The binder, a nanobody, covers a surface of a bacterial DUF7716 domain-containing protein where helices and loops place acidic side chains beside aromatic and aliphatic ones. All structures and binding changes described here are computed, not measured.

Target sequence: MRKHQELSLEQIIEQVRVDKLVSDDFCIYGKEDGELRLNSLYWVSAYPDVVEDRDIYPTDVEEQDLQLVYYGEQLIDVLSVALEEKPEASHQDLVEALNYYQQHDSFIKFED

Starting nanobody: DVQLVESGGGLVQAGGSLRLSCAASGFTFRDYSTYWGRQAPGKGREWVSFIGRRRGFKAYASSVKGRFTISRDNAKNTLYLQMNNLKPEDTALYYCAKVNGVFFTFETASWGQGTQVTVSS

A model of the two together, with the target as the first chain:
């Protein structure tokens, strides 16, 4: 996923789902630390550096006063597990999976 | 050749504990996400616990969260699953798996042959 751009969560999910990204060296950032929403916009940038037990965020993230929303590794893992369980999962199903993981440290189990 | 060899299974009474190990070889272990899955008799495979490659983020099936702990030792090329407070419904063949590439699918994962865990009531 190309860094230094703003994408909707729907666009991010679709790029992961359709293009099957080979790189997870990105994070997504947002204005608030709330529930993820399909039509919300997120900033795509690099992983933070770790210095003396502190995260040092990319300059473009700090200048926009953004917060970390998802590590690329976690985002792709959550989406891939969800799609393995339910290959026909809707975009809203996948948003639910992302929010579930953040609340429970578990992968969601879809119900009929 | 990718090889994943599970061990540590056995017969245990409900409430007991077991620790599974998975010895990995034939690939750069630290560079790949890995997970434990299980298959009970007459049922499909299900994932149990997952550990990532970059920061080692963990995930658990809700049925095992709080009872099972995944870990890895990159120096020993070994994946572990500590299983506590075991229940009869945990009875299954347990296998470890290597995620092939960034996007997980069964078709791109490599697996071991499994180790049997049997929990008596």
């Amino acid at each position: 996923m190309r860094k230094h751009q703003e994408l909707s969560l729907e666009q991010i999910i679709e790029q992961v789902r359709v293009d099957k990204l080979v790189s997870d060296d990105f994070c997504i950032y947002g204005k608030e630390d709330g529930e993820l929403r399909l039509n919300s916009l997120y900033w795509v940038s690099a992983y933070p550096d770790v210095v003396e037990d502190r995260d040092i965020y990319p300059t473009d993230v700090e200048e926009q006063d953004l917060q970390l929303v998802y590590y690329g590794e976690q985002l792709i893992d959550v989406l891939s597990v969800a799609l393995e369980e339910k290959p026909e999962a809707s975009h809203q199903d996948l948003v639910e999976a992302l929010n579930y993981y953040q609340q429970h440290d578990s992968f969601i189990k879809f119900e009929d | 050749d990718v090889q994943l060899v599970e061990s540590g299974g056995g017969l245990v009474q409900a409430g007991g504990s077991l620790r599974l190990s998975c010895a990995a070889s034939g690939f750069t272990f630290r560079d790949y996400s890995t997970y434990w899955g299980r298959q009970a008799p007459g049922k499909g495979r299900e994932w149990v616990s997952f550990i990532g490659r970059r920061r080692g983020f963990k995930a658990y099936a809700s049925s095992v969260k709080g009872r099972f702990t995944i870990s890895r030792d990159n120096a020993k090329n070994t994946l572990y699953l500590q299983m506590n407070n075991l229940k009869p419904e945990d009875t299954a063949l347990y296998y470890c798996a290597k995620v092939n590439g960034v996007f997980f699918t069964f078709e791109t994962a490599s697996w071991g042959q499994g180790t049997q865990v049997t929990v008596s009531s």

Numbering is sequential along each chain and follows no antibody scheme. Initially, binder R53, R54 and R55 in CDR2 pair with target aspartates, while V102, F103 and F104 in CDR3 lie across target V22 and the helix around S80. Each step makes replacements in the template, the best design so far, and is compared with it.

Step 1 makes R54S and F57I. All told, the variant is predicted to bind the target far more weakly. In the template, binder R54 forms a salt bridge with target D24 and lies against D25, Y47 and E73, while binder F57 rests on target Y71 and Q74. The variant cannot be placed reliably, so its contacts are unknown, but losing either the charge or the ring could be responsible.

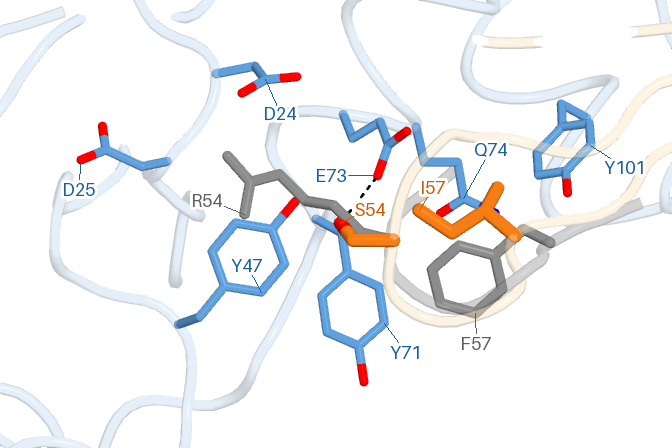
R54S and F57I near target D24, Y47, Y71 and Q74, with old side chains gray, new ones orange and target residues blue. Here and below, any dashes link polar atoms that lie close in one sampled model; the description keeps to bonds found in a majority of the models.

Step 2 makes A59Y and F104L. With both included, the binder is expected to track the template closely. Binder Y59 keeps alanine's contacts with target Y101 and F107, reaches Q74 and hydrogen-bonds to D77. However, neighbouring binder K58 and Y60 lose their backbone hydrogen bonds, and L104 only grazes target S80 and V81, which phenylalanine covered. Gains and losses may cancel, and neither replacement is kept.

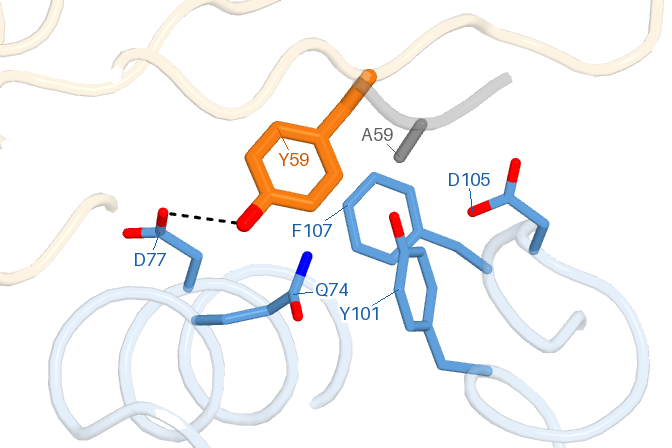
A59Y beside target Q74, D77, Y101 and F107.

Step 3 tests R54M, F57Y and F103D. Predicted verdict: a large loss. No dependable complex emerges. Methionine cannot form the salt bridge to target D24, and aspartate puts a charge where binder F103 lay against target V16, S80 and L83. Either could hurt, and the effect of the added hydroxyl at binder position 57 cannot be separated from theirs.

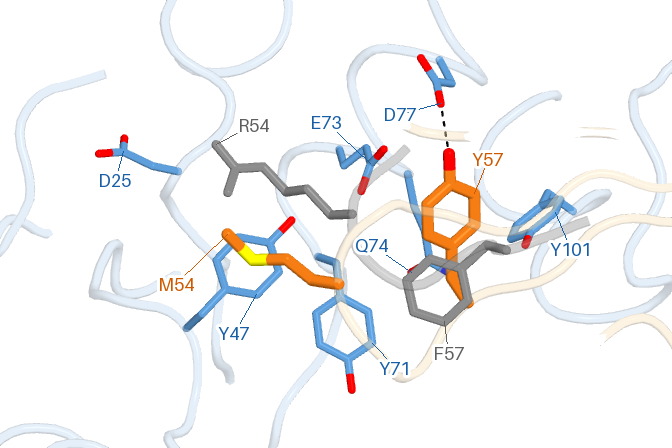
R54M and F57Y near target D25, Y47, Y71 and Q74.

Step 4 makes R54H, V102W and F106R. Overall, the variant is modelled to bind more weakly. Its placement is uncertain, but a short, mostly neutral histidine is probably a poor partner for target D24. Tryptophan may also crowd the site binder V102 occupies at target V22 and I76, and arginine replaces a ring that rested on target E84.

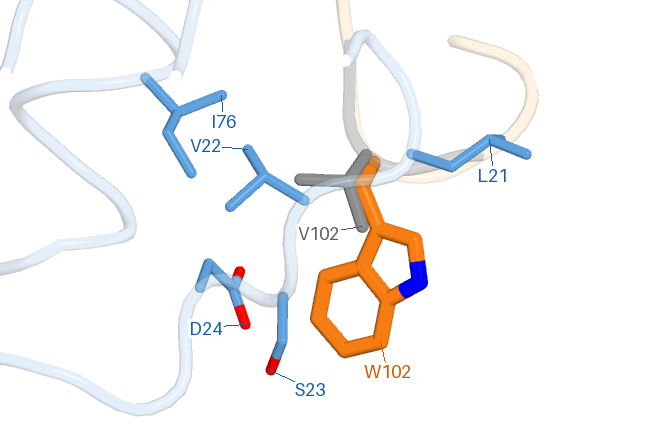
V102W beside target V22, D24 and I76.

Step 5 makes R55F and A59R. As long as both are present, the binder is predicted to fall far short of the template. Binder R55 pairs with target D55 and hydrogen-bonds to the backbone of P48, neither of which a phenylalanine side chain can do. Arginine may also fit poorly where binder A59 meets target Y101 and F107, though no reliable arrangement is available to show this.

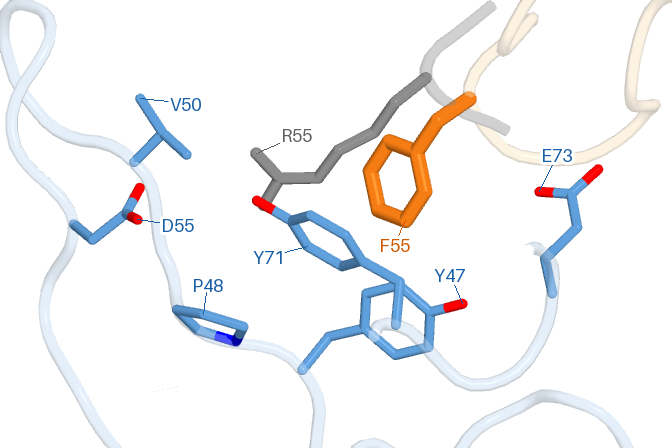
R55F near target Y47, P48, D55 and Y71.

Step 6 tests R54N and F57N. The computed verdict is a large loss. The new contacts are unresolved, but asparagine offers neither a positive charge for target D24 nor a broad face for Y71 and Q74. As in step 1, the two positions change together, so neither can be blamed alone.

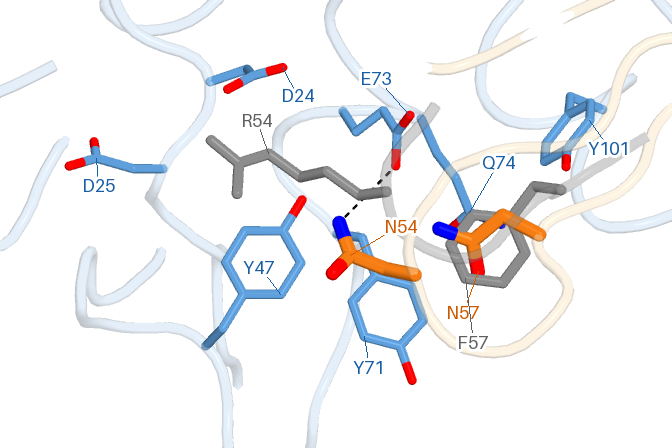
R54N and F57N near target D24, Y47, Y71 and Q74.

Step 7 makes F50I and F104R. Taken together, they weaken predicted binding. Binder F50 lies against target D77 and F107, and binder F104 against target S80, V81 and E84. The variant has no well-defined position, and lost aromatic packing plausibly outweighs any attraction between the new arginine and target E84.

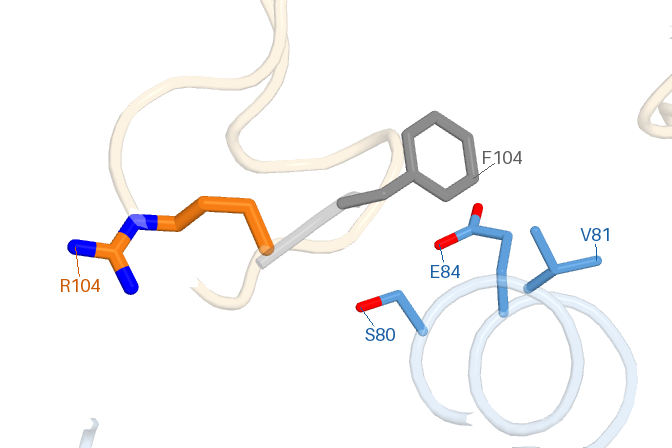
F104R beside target S80, V81 and E84.

Step 8 makes A59M and F103D. With this pair, the binder is expected to underperform the template by a wide margin. Aspartate again replaces the ring next to target V16 and L83, where burying a carboxylate would be costly. The complex is too uncertain to show this, or how methionine fits at target Y101 and F107.

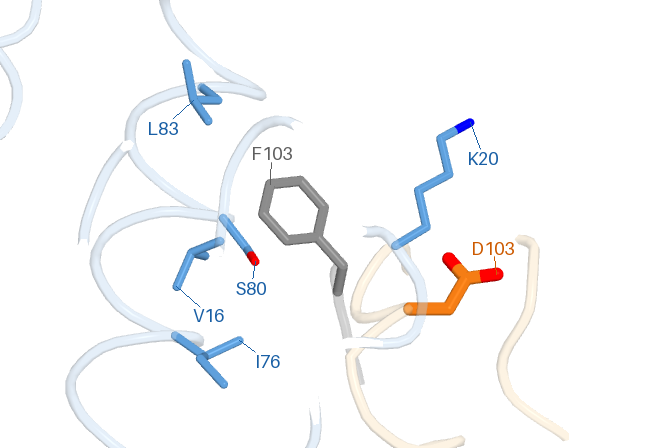
F103D near target V16, S80 and L83.

Step 9 tests R53L and F103E. Predicted verdict: a large loss. Leucine gives up the salt bridge between binder R53 and target D24, and glutamate replaces the ring beside target V16 and L83. No trustworthy complex results, but both changes make the binder more negative, which probably suits this acidic surface poorly.

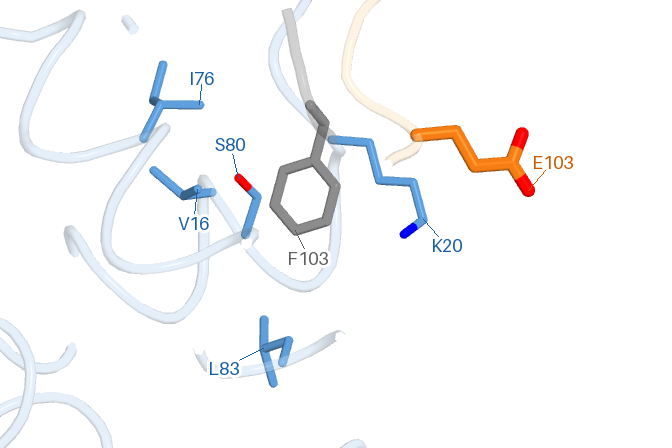
F103E, laid onto the template's pose, near target V16, S80 and L83.

Step 10 makes Y32S and V102A. All told, the variant is computed to bind more weakly. Binder Y32, in CDR1, has no persistent target contact, whereas V102 touches target V22 and I76. The variant cannot be positioned with confidence, and the contacts do not settle the cause. One possibility is that Y32 supports the binder's own loops.

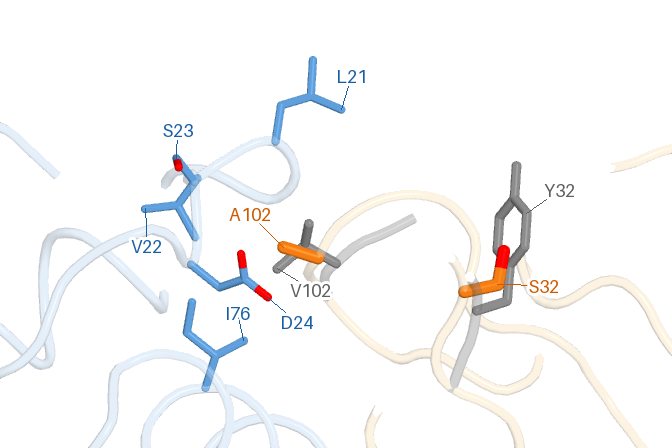
V102A and Y32S, with target V22, D24 and I76.

Step 11 makes R54N and F103V. As long as both are included, the binder is predicted to trail the template badly. The new geometry is unclear. Valine stays hydrophobic but has less reach toward target V16 and L83, while asparagine again removes the charge facing D24, a change common to several weakened variants.

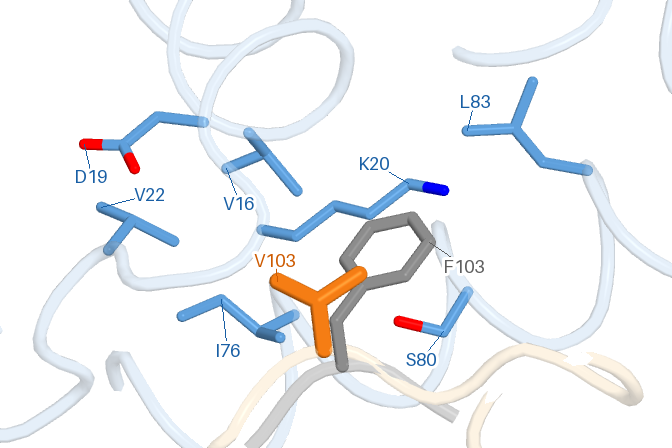
F103V near target V16, K20, S80 and L83.

Step 12 tests S33T, G52A and F104L. The modelled verdict is a loss. Binder S33 and G52 only brush target E73, and the variant's contacts cannot be assigned. Since F104L appeared in the neutral step 2, added bulk near target E73 may be at fault, although A59Y could have masked a cost of leucine there. The starting nanobody is still the template.

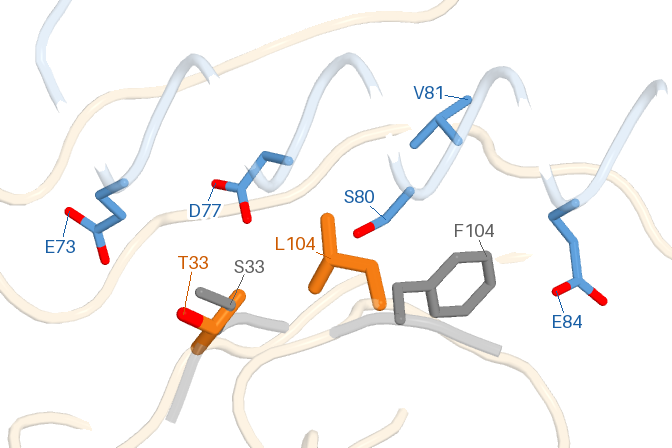
F104L and S33T, with target E73, D77, S80 and V81.

Step 13 makes G52S, R55I and V102A. Altogether, the variant is predicted to bind far more strongly, and it becomes the template. Where glycine hardly reached target E73, binder S52 now lies against it and donates a hydrogen bond. Binder I55 gives up arginine's links to target D55 and P48, but nestles against Y47, Y71 and Q74 and makes a backbone hydrogen bond to E73. Binder A102 leaves target V22 and I76 and only skims K20.

Nearby, binder R54 gains a salt bridge with target D25, binder F57 shifts from target Y71 to E73 and D77, and binder A59 loses contact with target Y101. Fuller hydrogen bonding around target E73 and nonpolar packing on the tyrosines probably explain the gain, though no replacement is tested alone.

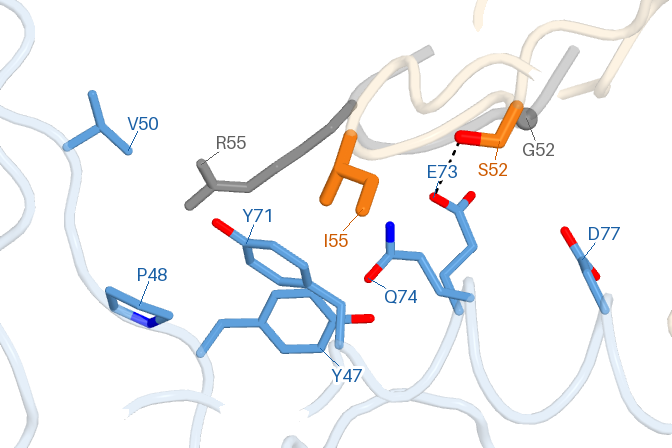
R55I and G52S near target Y47, Y71, E73 and Q74.

Step 14 makes F57H and F103I. With both included, the binder is expected to outbind the template, and both are carried forward. Binder H57 keeps a ring against target E73, Q74 and D77 and adds hydrogen bonds to D77 and Y101, which phenylalanine could only touch. Binder I103 retains contact with target K20 but loses S80, and binder E107 comes to rest on target E84. The polar ring seems the likelier source of the gain, but its effect is not isolated.

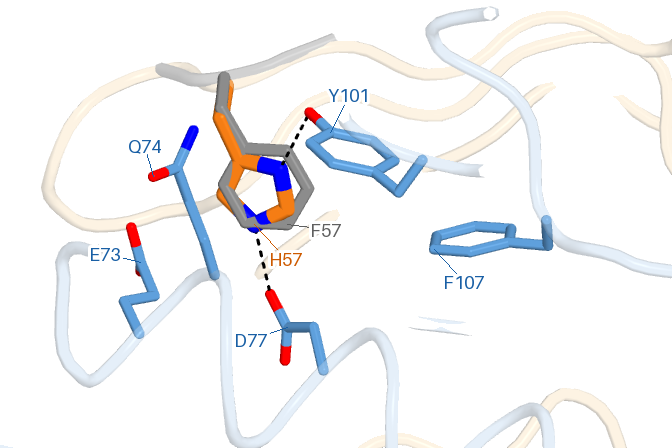
F57H beside target E73, Q74, D77 and Y101.

Step 15 tests R54N, F104H and T105Y. Predicted verdict: a large loss. Binder N54 hydrogen-bonds to target E73 but forfeits the salt bridge with D25 and the packing on Y47. Binder F104, which in this template lies on target D77, V81 and F107, becomes a histidine with only a backbone hydrogen bond to S80. Binder position 105 moves from target E84 to S80 and V81, apparently too little compensation.

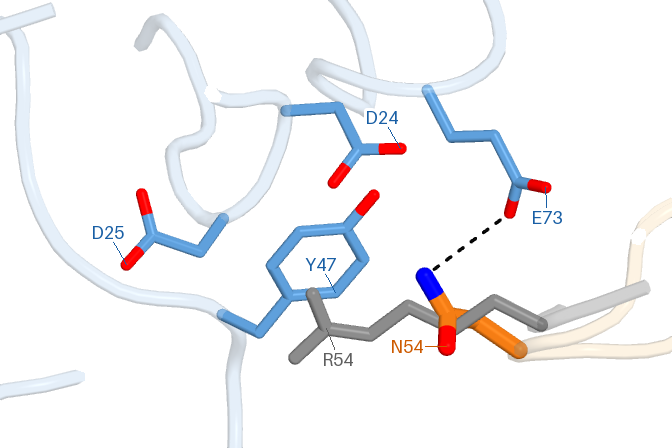
R54N near target D24, D25, Y47 and E73.

Step 16 makes S33H, H57Q and I103D. All told, the variant is modelled to bind far more weakly, and the template stands. Binder H33 gains packing on target E73 and D77 and a hydrogen bond to the latter. Binder Q57, however, keeps target Q74 and Y101 while losing E73 and D77. Binder D103 scarcely reaches target K20 despite their opposite charges, and binder R53 loses its backbone hydrogen bond to target E73. These losses seem to dominate.

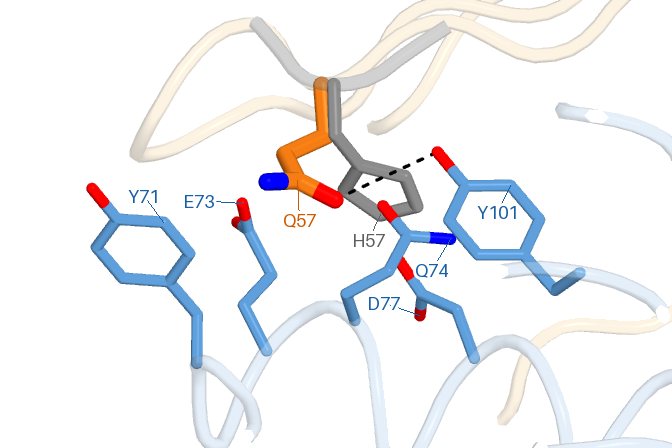
H57Q beside target E73, Q74, D77 and Y101.

The best design is that of step 14, which carries G52S, R55I, F57H, V102A and F103I. Its interface is modelled with confidence, and it is predicted to bind far more strongly than the starting nanobody.

Final sequence: DVQLVESGGGLVQAGGSLRLSCAASGFTFRDYSTYWGRQAPGKGREWVSFISRRIGHKAYASSVKGRFTISRDNAKNTLYLQMNNLKPEDTALYYCAKVNGAIFTFETASWGQGTQVTVSS

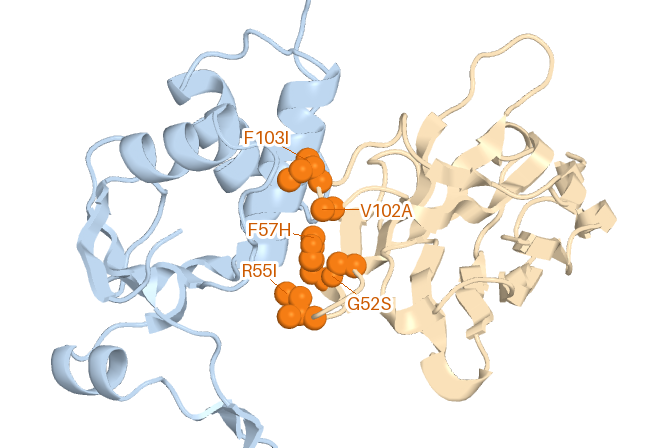
The final complex, with the target pale blue, the binder pale orange and side chains that differ from the start as orange spheres.

The predictions favor a CDR2 built around target E73: a small hydrogen-bond donor at binder position 52, arginines at 53 and 54 for target D24 and D25, a branched hydrophobe at 55 for target Y47 and Y71, and a polar ring at 57 for target D77 and Y101. Binder aromatics W47, F50, F104 and F106 gather around target F107, the last two also covering V81, while binder K58 and Y60 add backbone hydrogen bonds. Binder positions 102 and 103 can accommodate alanine and isoleucine in this setting.

Although replacements always come in combination, the predictions consistently disfavor variants that remove binder R54, place an acid at position 103 or put a polar side chain at 104. Positive charge appears useful where it meets target D24 and D25, whereas the neighbouring tyrosines seem well served by nonpolar packing.